# Designing a minibinder for the α/β domain of rice photolyase

A phenylalanine on an accessible β-strand marks the centre of this site on the photolyase/cryptochrome α/β domain of deoxyribodipyrimidine photo-lyase from Oryza sativa subsp. japonica. The strand offers backbone hydrogen bonds to a partner, and the surrounding helices present leucines, alanines and charged side chains.

Target sequence: GPVVYWMLRDQRLADNWALLHAAGLAAASASPLAVAFALFPRPFLLSARRRQLGFLLRGLRRLAADAAARHLPFFLFTGGPAEIPALVRRLGASTLVADFSPLRPVREALDAVVGDLRREAPGVAVHQVDAHNV

Starting minibinder, 78 residues: MPYSFLPVKLLPDETPIVFRSASGLQITLFVLRPRSPSEPEVLLVIYQLPPDATPDDRRVYRRALDALLERFERQLEQ

This is the structural model for those sequences.
């Protein structure tokens, strides 16, 4: 099944250790690789200033274009991290590679996602990797 | 990495909005039912652009992305 890289922290495909790890797993198993980016729920994002939101959305347009140029399937969705277990099941993914984030709400959401997967898709391997570990 | 297509089927509680190019490429924006009445709709776009994508394919791809982001921004403003 596909390897899904859940991008949490950085909106880039270059110099990304977690993505490189996911690509290695995909290559080793001759499986497709896809990137997933989840936009956080409304209450979390309302703490961000309008200018910061603009930078995020422009960055996502650039990220999508970069993924398209590499022919890398790119999954963009709202609703936040709670949608990741459903995506994994929907794709029949064998592996989820999750990025680290220092932000407590993101870390807690990641833990919940991992818990959900262990209950509902126990055959799915989960790897946590820091994209900035260089 | 070689191009590979990831098939994604419509789920029972999803509404598709389909963007079609002149070459027949389709990109679907899925609108998912909210988990509860107090939560906004969940939007999902899956971008899979083939190696032989035409300029129109790329334009339609961008339209689908813009549609998701515009809808998301409206959700934030309510």
């Amino acid at each position: 099944g596909p390897v899904v890289y859940w991008m949490l922290r950085d909106q880039r495909l270059a110099d990304n250790w977690a993505l490189l790890h996911a690509a290695g797993l995909a290559a080793a198993s001759a499986s497709p690789l896809a990137v997933a980016f989840a936009l956080f729920p409304r209450p979390f994002l309302l703490s961000a200033r309008r200018r910061q939101l603009g930078f995020l959305l422009r960055g996502l347009r650039r990220l999508a274009a970069d993924a398209a140029a590499r022919h890398l399937p790119f999954f963009l969705f709202t609703g936040g991290p709670a949608e990741i277990p459903a995506l994994v099941r929907r794709l029949g993914a064998s592996t989820l590679v999750a990025d680290f984030s220092p932000l407590r709400p993101v870390r807690e959401a990641l833990d919940a996602v991992v818990g959900d997967l262990r209950r509902e898709a126990p055959g799915v391997a989960v790897h946590q990797v820091d994209a900035h570990n260089v | 990495m070689p191009y590979s297509f990831l098939p994604v089927k419509l789920l029972p509680d999803e509404t598709p909005i389909v963007f079609r190019s002149a070459s027949g490429l389709q990109i679907t924006l899925f609108v998912l039912r909210p988990r509860s009445p107090s939560e906004p709709e969940v939007l999902l776009v899956i971008y899979q652009l083939p190696p032989d994508a035409t300029p129109d394919d790329r334009r339609v791809y961008r339209r689908a992305l813009d549609a998701l982001l515009e809808r998301f921004e409206r959700q934030l403003e309510q």

Every structure and every effect on binding described here was computed, not measured in an experiment.

In the starting design, the binder's third strand paired with the target backbone, joining binder L43, V45 and Y47 to target T78, L76 and F74, respectively. On one side, the binder's N-terminal loop lay across target P32, P73, F75 and R90. On the other, its helix covered target L39, L53, L57 and R61.

## The helix and the paired strand

Trial 1 introduced P51R/F72M/L76V, which weakened predicted affinity relative to the starting design. Binder R51 still met target H71, and M72 kept the phenylalanine's partners, target L39, L57 and T78, while adding target L76. The shorter binder V76 reached target L53 but no longer target L45. A flexible methionine may have filled this hydrophobic surface less well than a flat ring, although no substitution was tested alone. The starting design was retained.

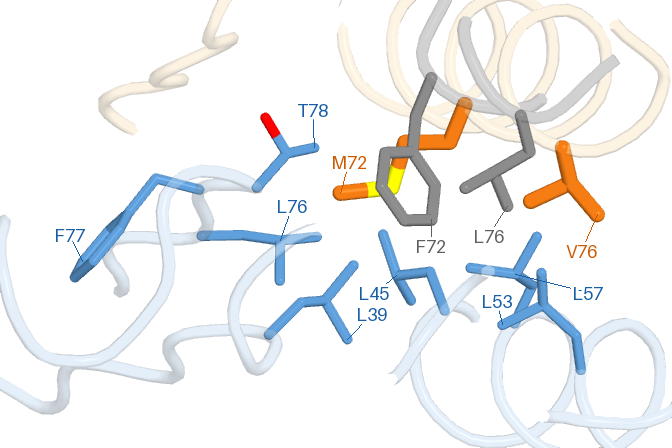
Binder F72M/L76V near target L39, L45, L53, L57 and T78, with old side chains in gray, new ones in orange and target residues in blue. Each close-up shows one of several predicted models, with close polar atoms joined by dashes; only those that persist from model to model count as bonds in the text.

Under L43M, in trial 2, the modelled interaction was essentially unaffected. Binder M43 lost the leucine's packing against target T78 but preserved the backbone hydrogen bonds to it, suggesting that the main chain mattered more here than the side chain. The substitution was not kept.

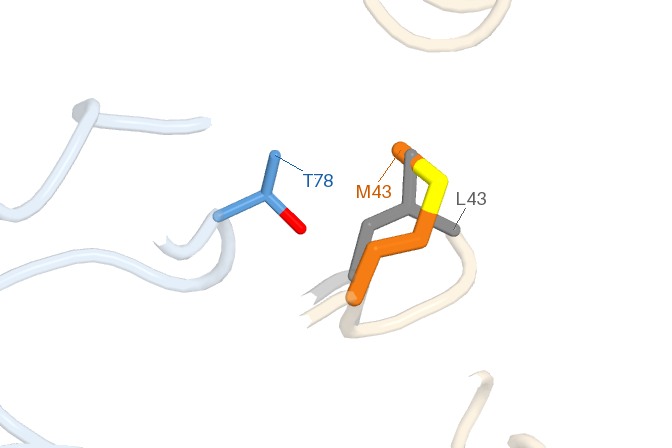
Binder L43M beside target T78.

With S4R/L32R/F72Y present in trial 3, the binder's predicted hold tightened. Binder R4 stayed against target P32 and added a hydrogen bond to the backbone of target A30. Binder L32 had lacked a steady partner, whereas R32 formed a salt bridge with target E83. Binder Y72 preserved the ring's hydrophobic contacts and hydrogen-bonded to the backbone of target F40, illustrating how tyrosine can suit a nonpolar patch with a polar rim. Any of these additions could have contributed, and all were carried forward in the best design so far.

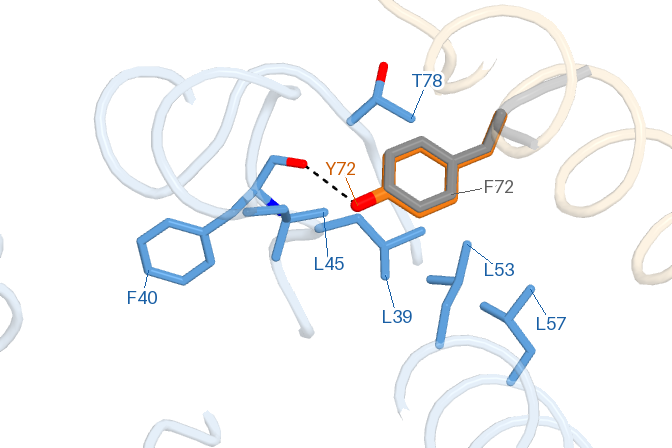
Binder F72Y among target L39, F40, L45, L53, L57 and T78.

The computed outcome of V45L/I46G/P50G in trial 4 was an improvement. Binder L45 maintained the backbone pairing with target L76, G46 gave up the isoleucine's packing against target F75, and G50, like the proline, only grazed target H71. Other contacts also disappeared, including the hydrogen bond from binder R4 to target A30, so the contacts did not explain the gain. This variant became the best design so far.

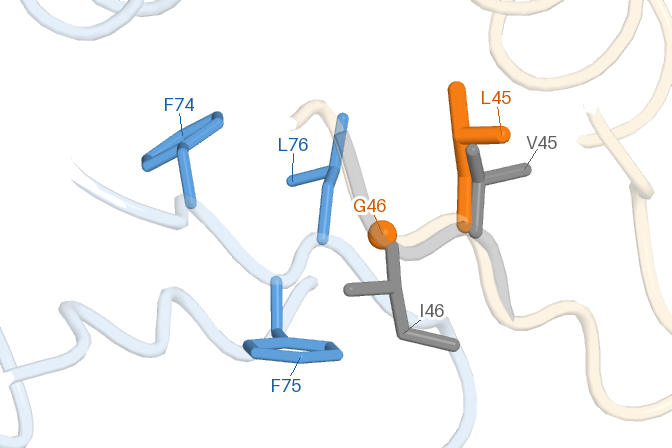
Binder V45L/I46G opposite target F74, F75 and L76.

Once G46I was made in trial 5, the binder was expected to grip about as tightly as the best design so far. The restored isoleucine again rested against target F75, to no evident benefit. By inference, the preceding gain owed more to V45L, P50G or both than to the glycine at binder position 46, which nevertheless stayed.

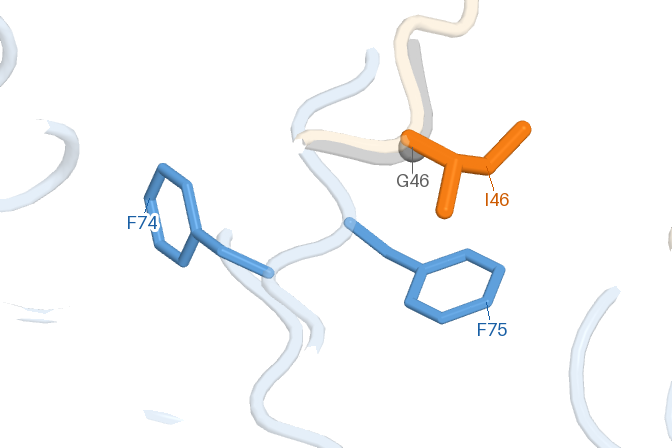
Binder G46I beside target F74 and F75.

## The N-terminal loop and the ends of the paired strand

Trial 6 combined R4P/K9P/V42P, which probably weakened predicted affinity. Binder P4 and P42 remained against target P32 and E83, respectively, and P9 kept the backbone hydrogen bond to target R90. Elsewhere, binder L6 lost target P73, and binder R32 came close to the like charge of target R90. Prolines restrict the backbone and may have shifted these neighbours unfavourably. None was retained.

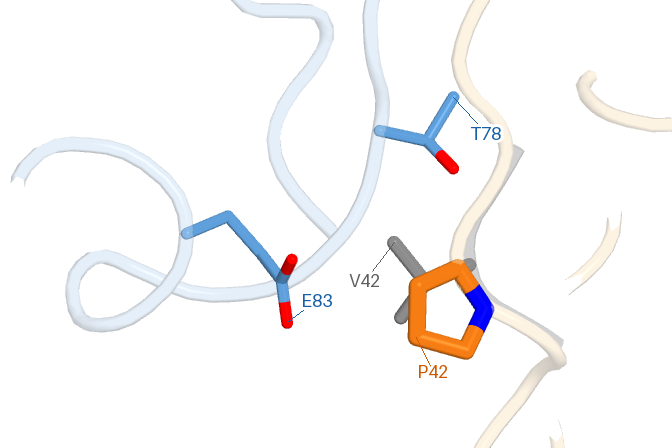
Binder V42P near target T78 and E83.

Under Y3L/V42T/Q48N, in trial 7, interaction with the target was disfavoured in the model. Binder residue 3 moved from target H71 to P32, T42 still met target E83, and N48 added target A68 and L72 to its contact with P73. Binder L49, however, lost its backbone hydrogen bond to target H71. Disturbance around that histidine may have outweighed the added packing, and the variant was set aside.

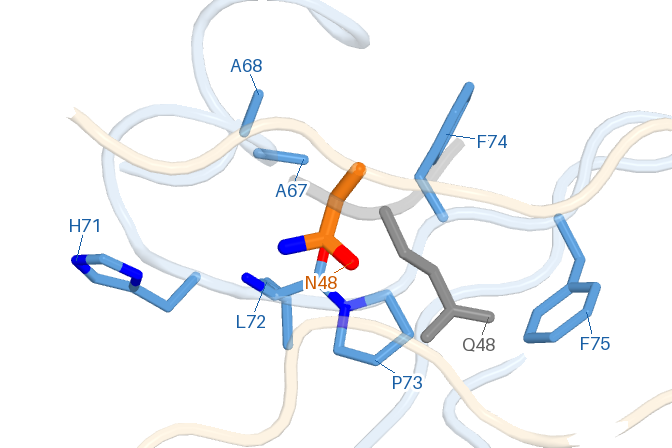
Binder Q48N near target A68, H71, L72 and P73.

With Y47W present in trial 8, the predicted hold stayed about the same. The larger ring kept the tyrosine's contacts with target A64, A68 and F74 and extended to A67, while the backbone pairing with target F74 persisted. Covering more of this alanine-rich surface apparently offered little, and the tryptophan was not adopted.

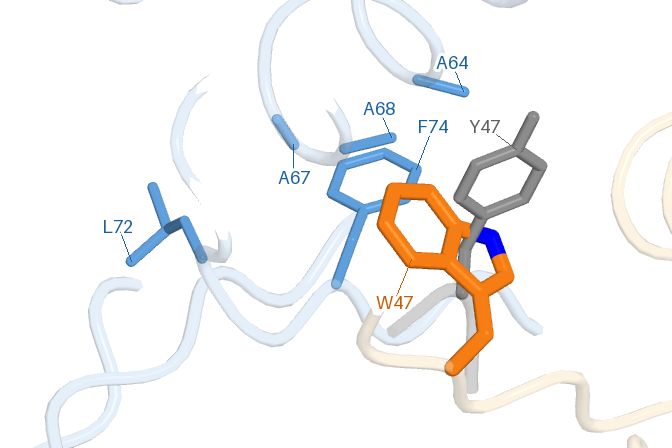
Binder Y47W beside target A64, A67, A68, L72 and F74.

## The flanks and centre of the site

The outcome of Y3F/V8F/E73A in trial 9 was no appreciable change in computed engagement. Binder F3 left target H71 for the hydrophobic patch of target P2, P32, P73, F75 and L91, and F8 also reached target L91. Binder A73 largely lost the glutamate's contact with target L57. Because binder L6 meanwhile surrendered target P73 and F75, the new rings may simply have exchanged one occupant of the patch for another. The best design so far stood.

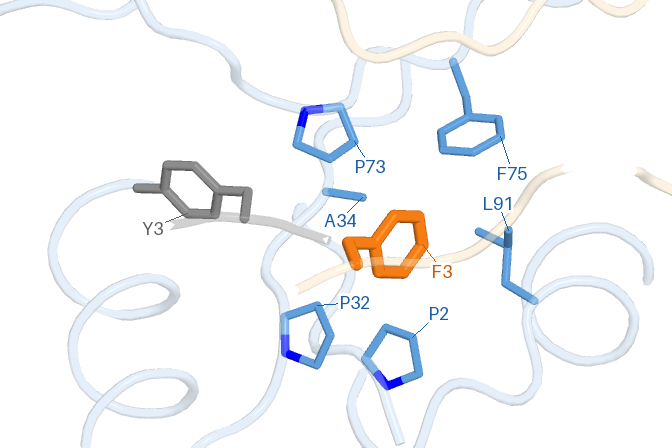
Binder Y3F, with the old binder laid onto the new pose, among target P2, P32, A34, P73, F75 and L91.

Once L6Y/E14Y/L76Y was introduced in trial 10, the binder was predicted to grip far more loosely than the best design so far. Binder Y6 kept target F75 but traded P2, P32 and P73 for L87 and R90. Binder Y14 could not replace the glutamate's salt bridge to target R90, and binder K9 lost its backbone hydrogen bond to the same arginine. Binder Y76 left target L53 and lay along target residues P41 to F44, hydrogen-bonding to the backbone of P41 and R42. Displacement of the N-terminal loop and loss of the polar bonds to target R90 were plausible causes, though inseparable here. The set was discarded.

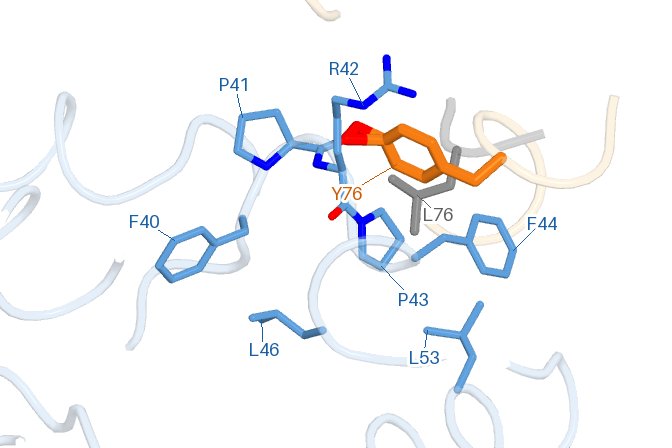
Binder L76Y near target P41, R42, P43, F44 and L53.

Trial 11 made the single substitution Y47L, which improved predicted affinity. Leucine retained both the packing and the backbone pairing with target F74 while relinquishing target A64 and A68. Nearby, binder G50 gained a backbone hydrogen bond to target H71, and binder L44 reached target L87. Since tryptophan had brought no benefit at this position, a reasonable inference was that a smaller hydrophobic side chain let the strand and adjoining loop settle more favourably. This became the best design so far.

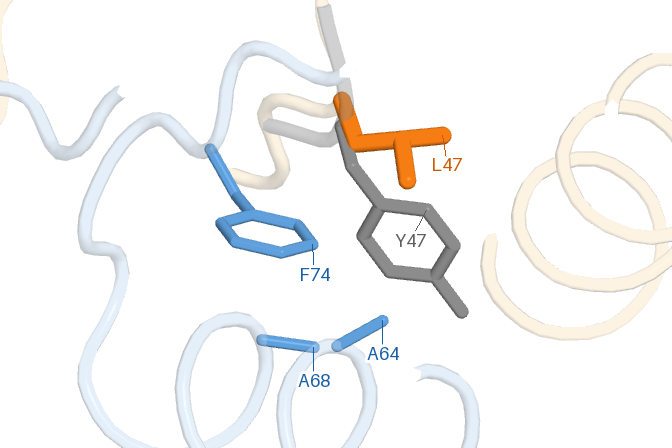
Binder Y47L beside target A64, A68 and F74.

Under L6W/L44Q/Y72S, in trial 12, the modelled interaction was strongly disfavoured. Binder W6 reached target A34 and L91 but lost P32, while binder R4 and V8 lost target P32 and F75, respectively. Binder Q44 exchanged packing against target L87 for a hydrogen bond to R90. Binder S72 scarcely reached target L39 and T78 and no longer bonded to F40. Removing the ring probably left hydrophobic surface uncovered, and the bulky tryptophan may have crowded the loop, but the loss could not be apportioned. None of these substitutions was kept.

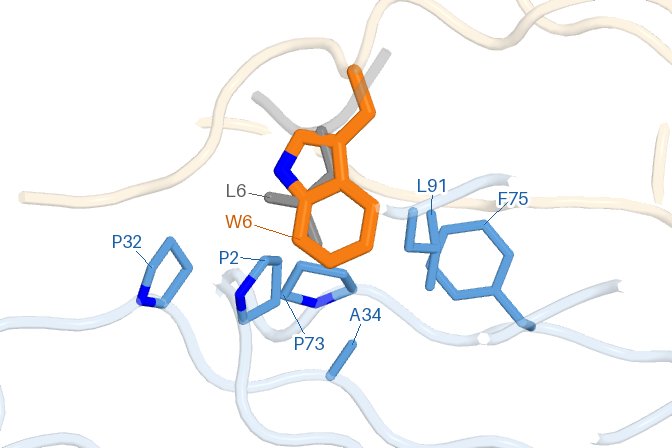
Binder L6W among target P2, P32, A34, P73, F75 and L91.

## Along the helix face

With V8L/G50A/L76A present in trial 13, the binder's expected hold was little changed. Binder L8 added target R90 and L91 to its contact with F75, and A50 preserved the backbone hydrogen bond to target H71. Binder A76 retained target L45 but lost R42 and L53. Either gains in the loop offset losses at the helix end, or these positions were tolerant. The variant was not carried forward.

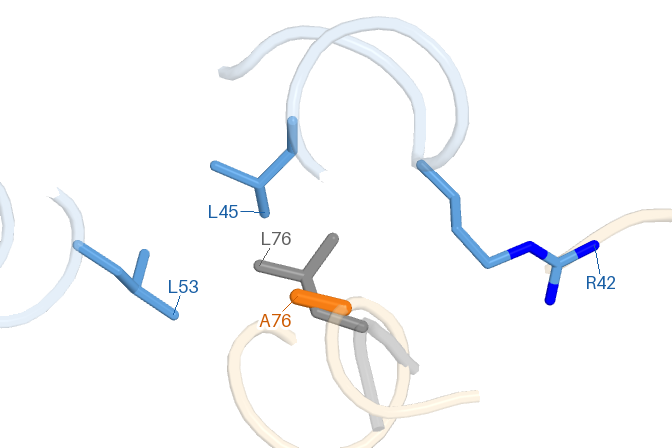
Binder L76A near target R42, L45 and L53.

The predicted outcome of E73A alone, in trial 14, was essentially no change. Alanine lost the glutamate's contact with target L57, but binder L69 took up that leucine, perhaps compensating. As in trial 9, the glutamate appeared dispensable, although it remained in the design.

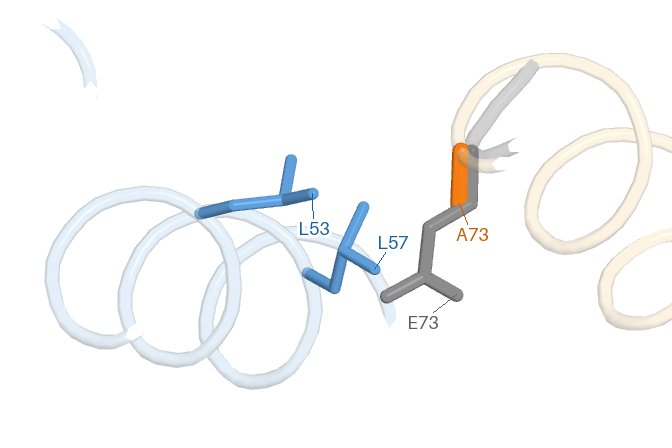
Binder E73A beside target L53 and L57.

Once L68F was made in trial 15, the computed grip about matched that of the best design so far. Binder L68 had touched target L76, and the phenylalanine additionally reached target L39 and F77. The wider contact brought no clear advantage, suggesting that leucine already sufficed, and the substitution was not kept.

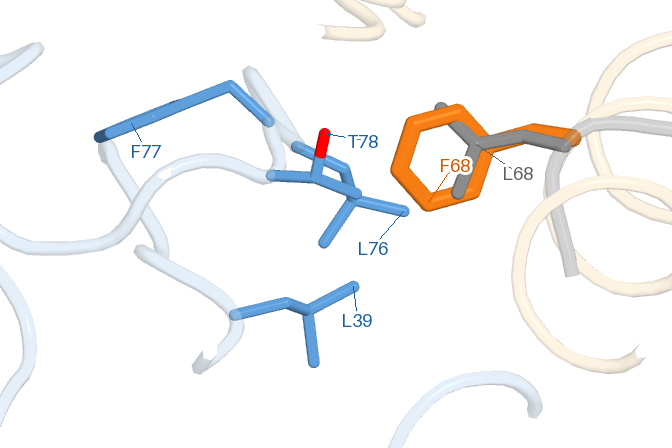
Binder L68F near target L39, L76, F77 and T78.

## The interface as a whole

The best design overall came from trial 11 and carried S4R/L32R/V45L/I46G/Y47L/P50G/F72Y. It was predicted to bind far better than the starting design, and its interface was modelled with confidence.

Final sequence: MPYRFLPVKLLPDETPIVFRSASGLQITLFVRRPRSPSEPEVLLLGLQLGPDATPDDRRVYRRALDALLERYERQLEQ

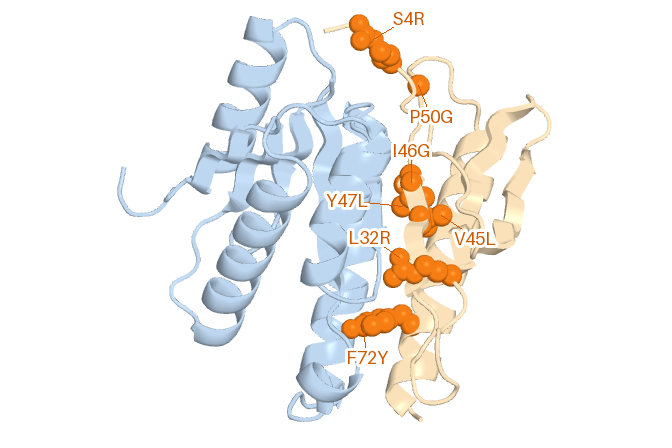
The final complex, with the target in pale blue, the binder in pale orange and side chains that differ from the start as orange spheres.

The predictions favoured a binder whose positions 43, 45 and 47 paired through the backbone with target T78, L76 and F74. Leucine suited binder position 47 better than tyrosine or tryptophan, the only gain traced to a single substitution. Binder L45 and G50 belonged to a favourable combination, while position 46 accepted glycine or isoleucine.

On one flank, the favoured designs placed binder L6 against target P2, P32, P73 and F75, with complementary charges nearby: binder E14 for target R90 and binder R32 for target E83. On the other, they placed tyrosine at binder position 72 to cover target L39 and T78 and hydrogen-bond to the backbone of F40. These preferences were inferred from combined substitutions.

With the same caution, the predictions argued against large aromatics at binder position 6, loss of the acid at 14, loss of the ring at 72 and, less certainly, prolines together at 4, 9 and 42. Larger hydrophobic side chains at binder positions 8, 46 and 68 added contacts without a clear predicted gain, so the target appeared to reward backbone pairing, fit and matched charge more than bulk.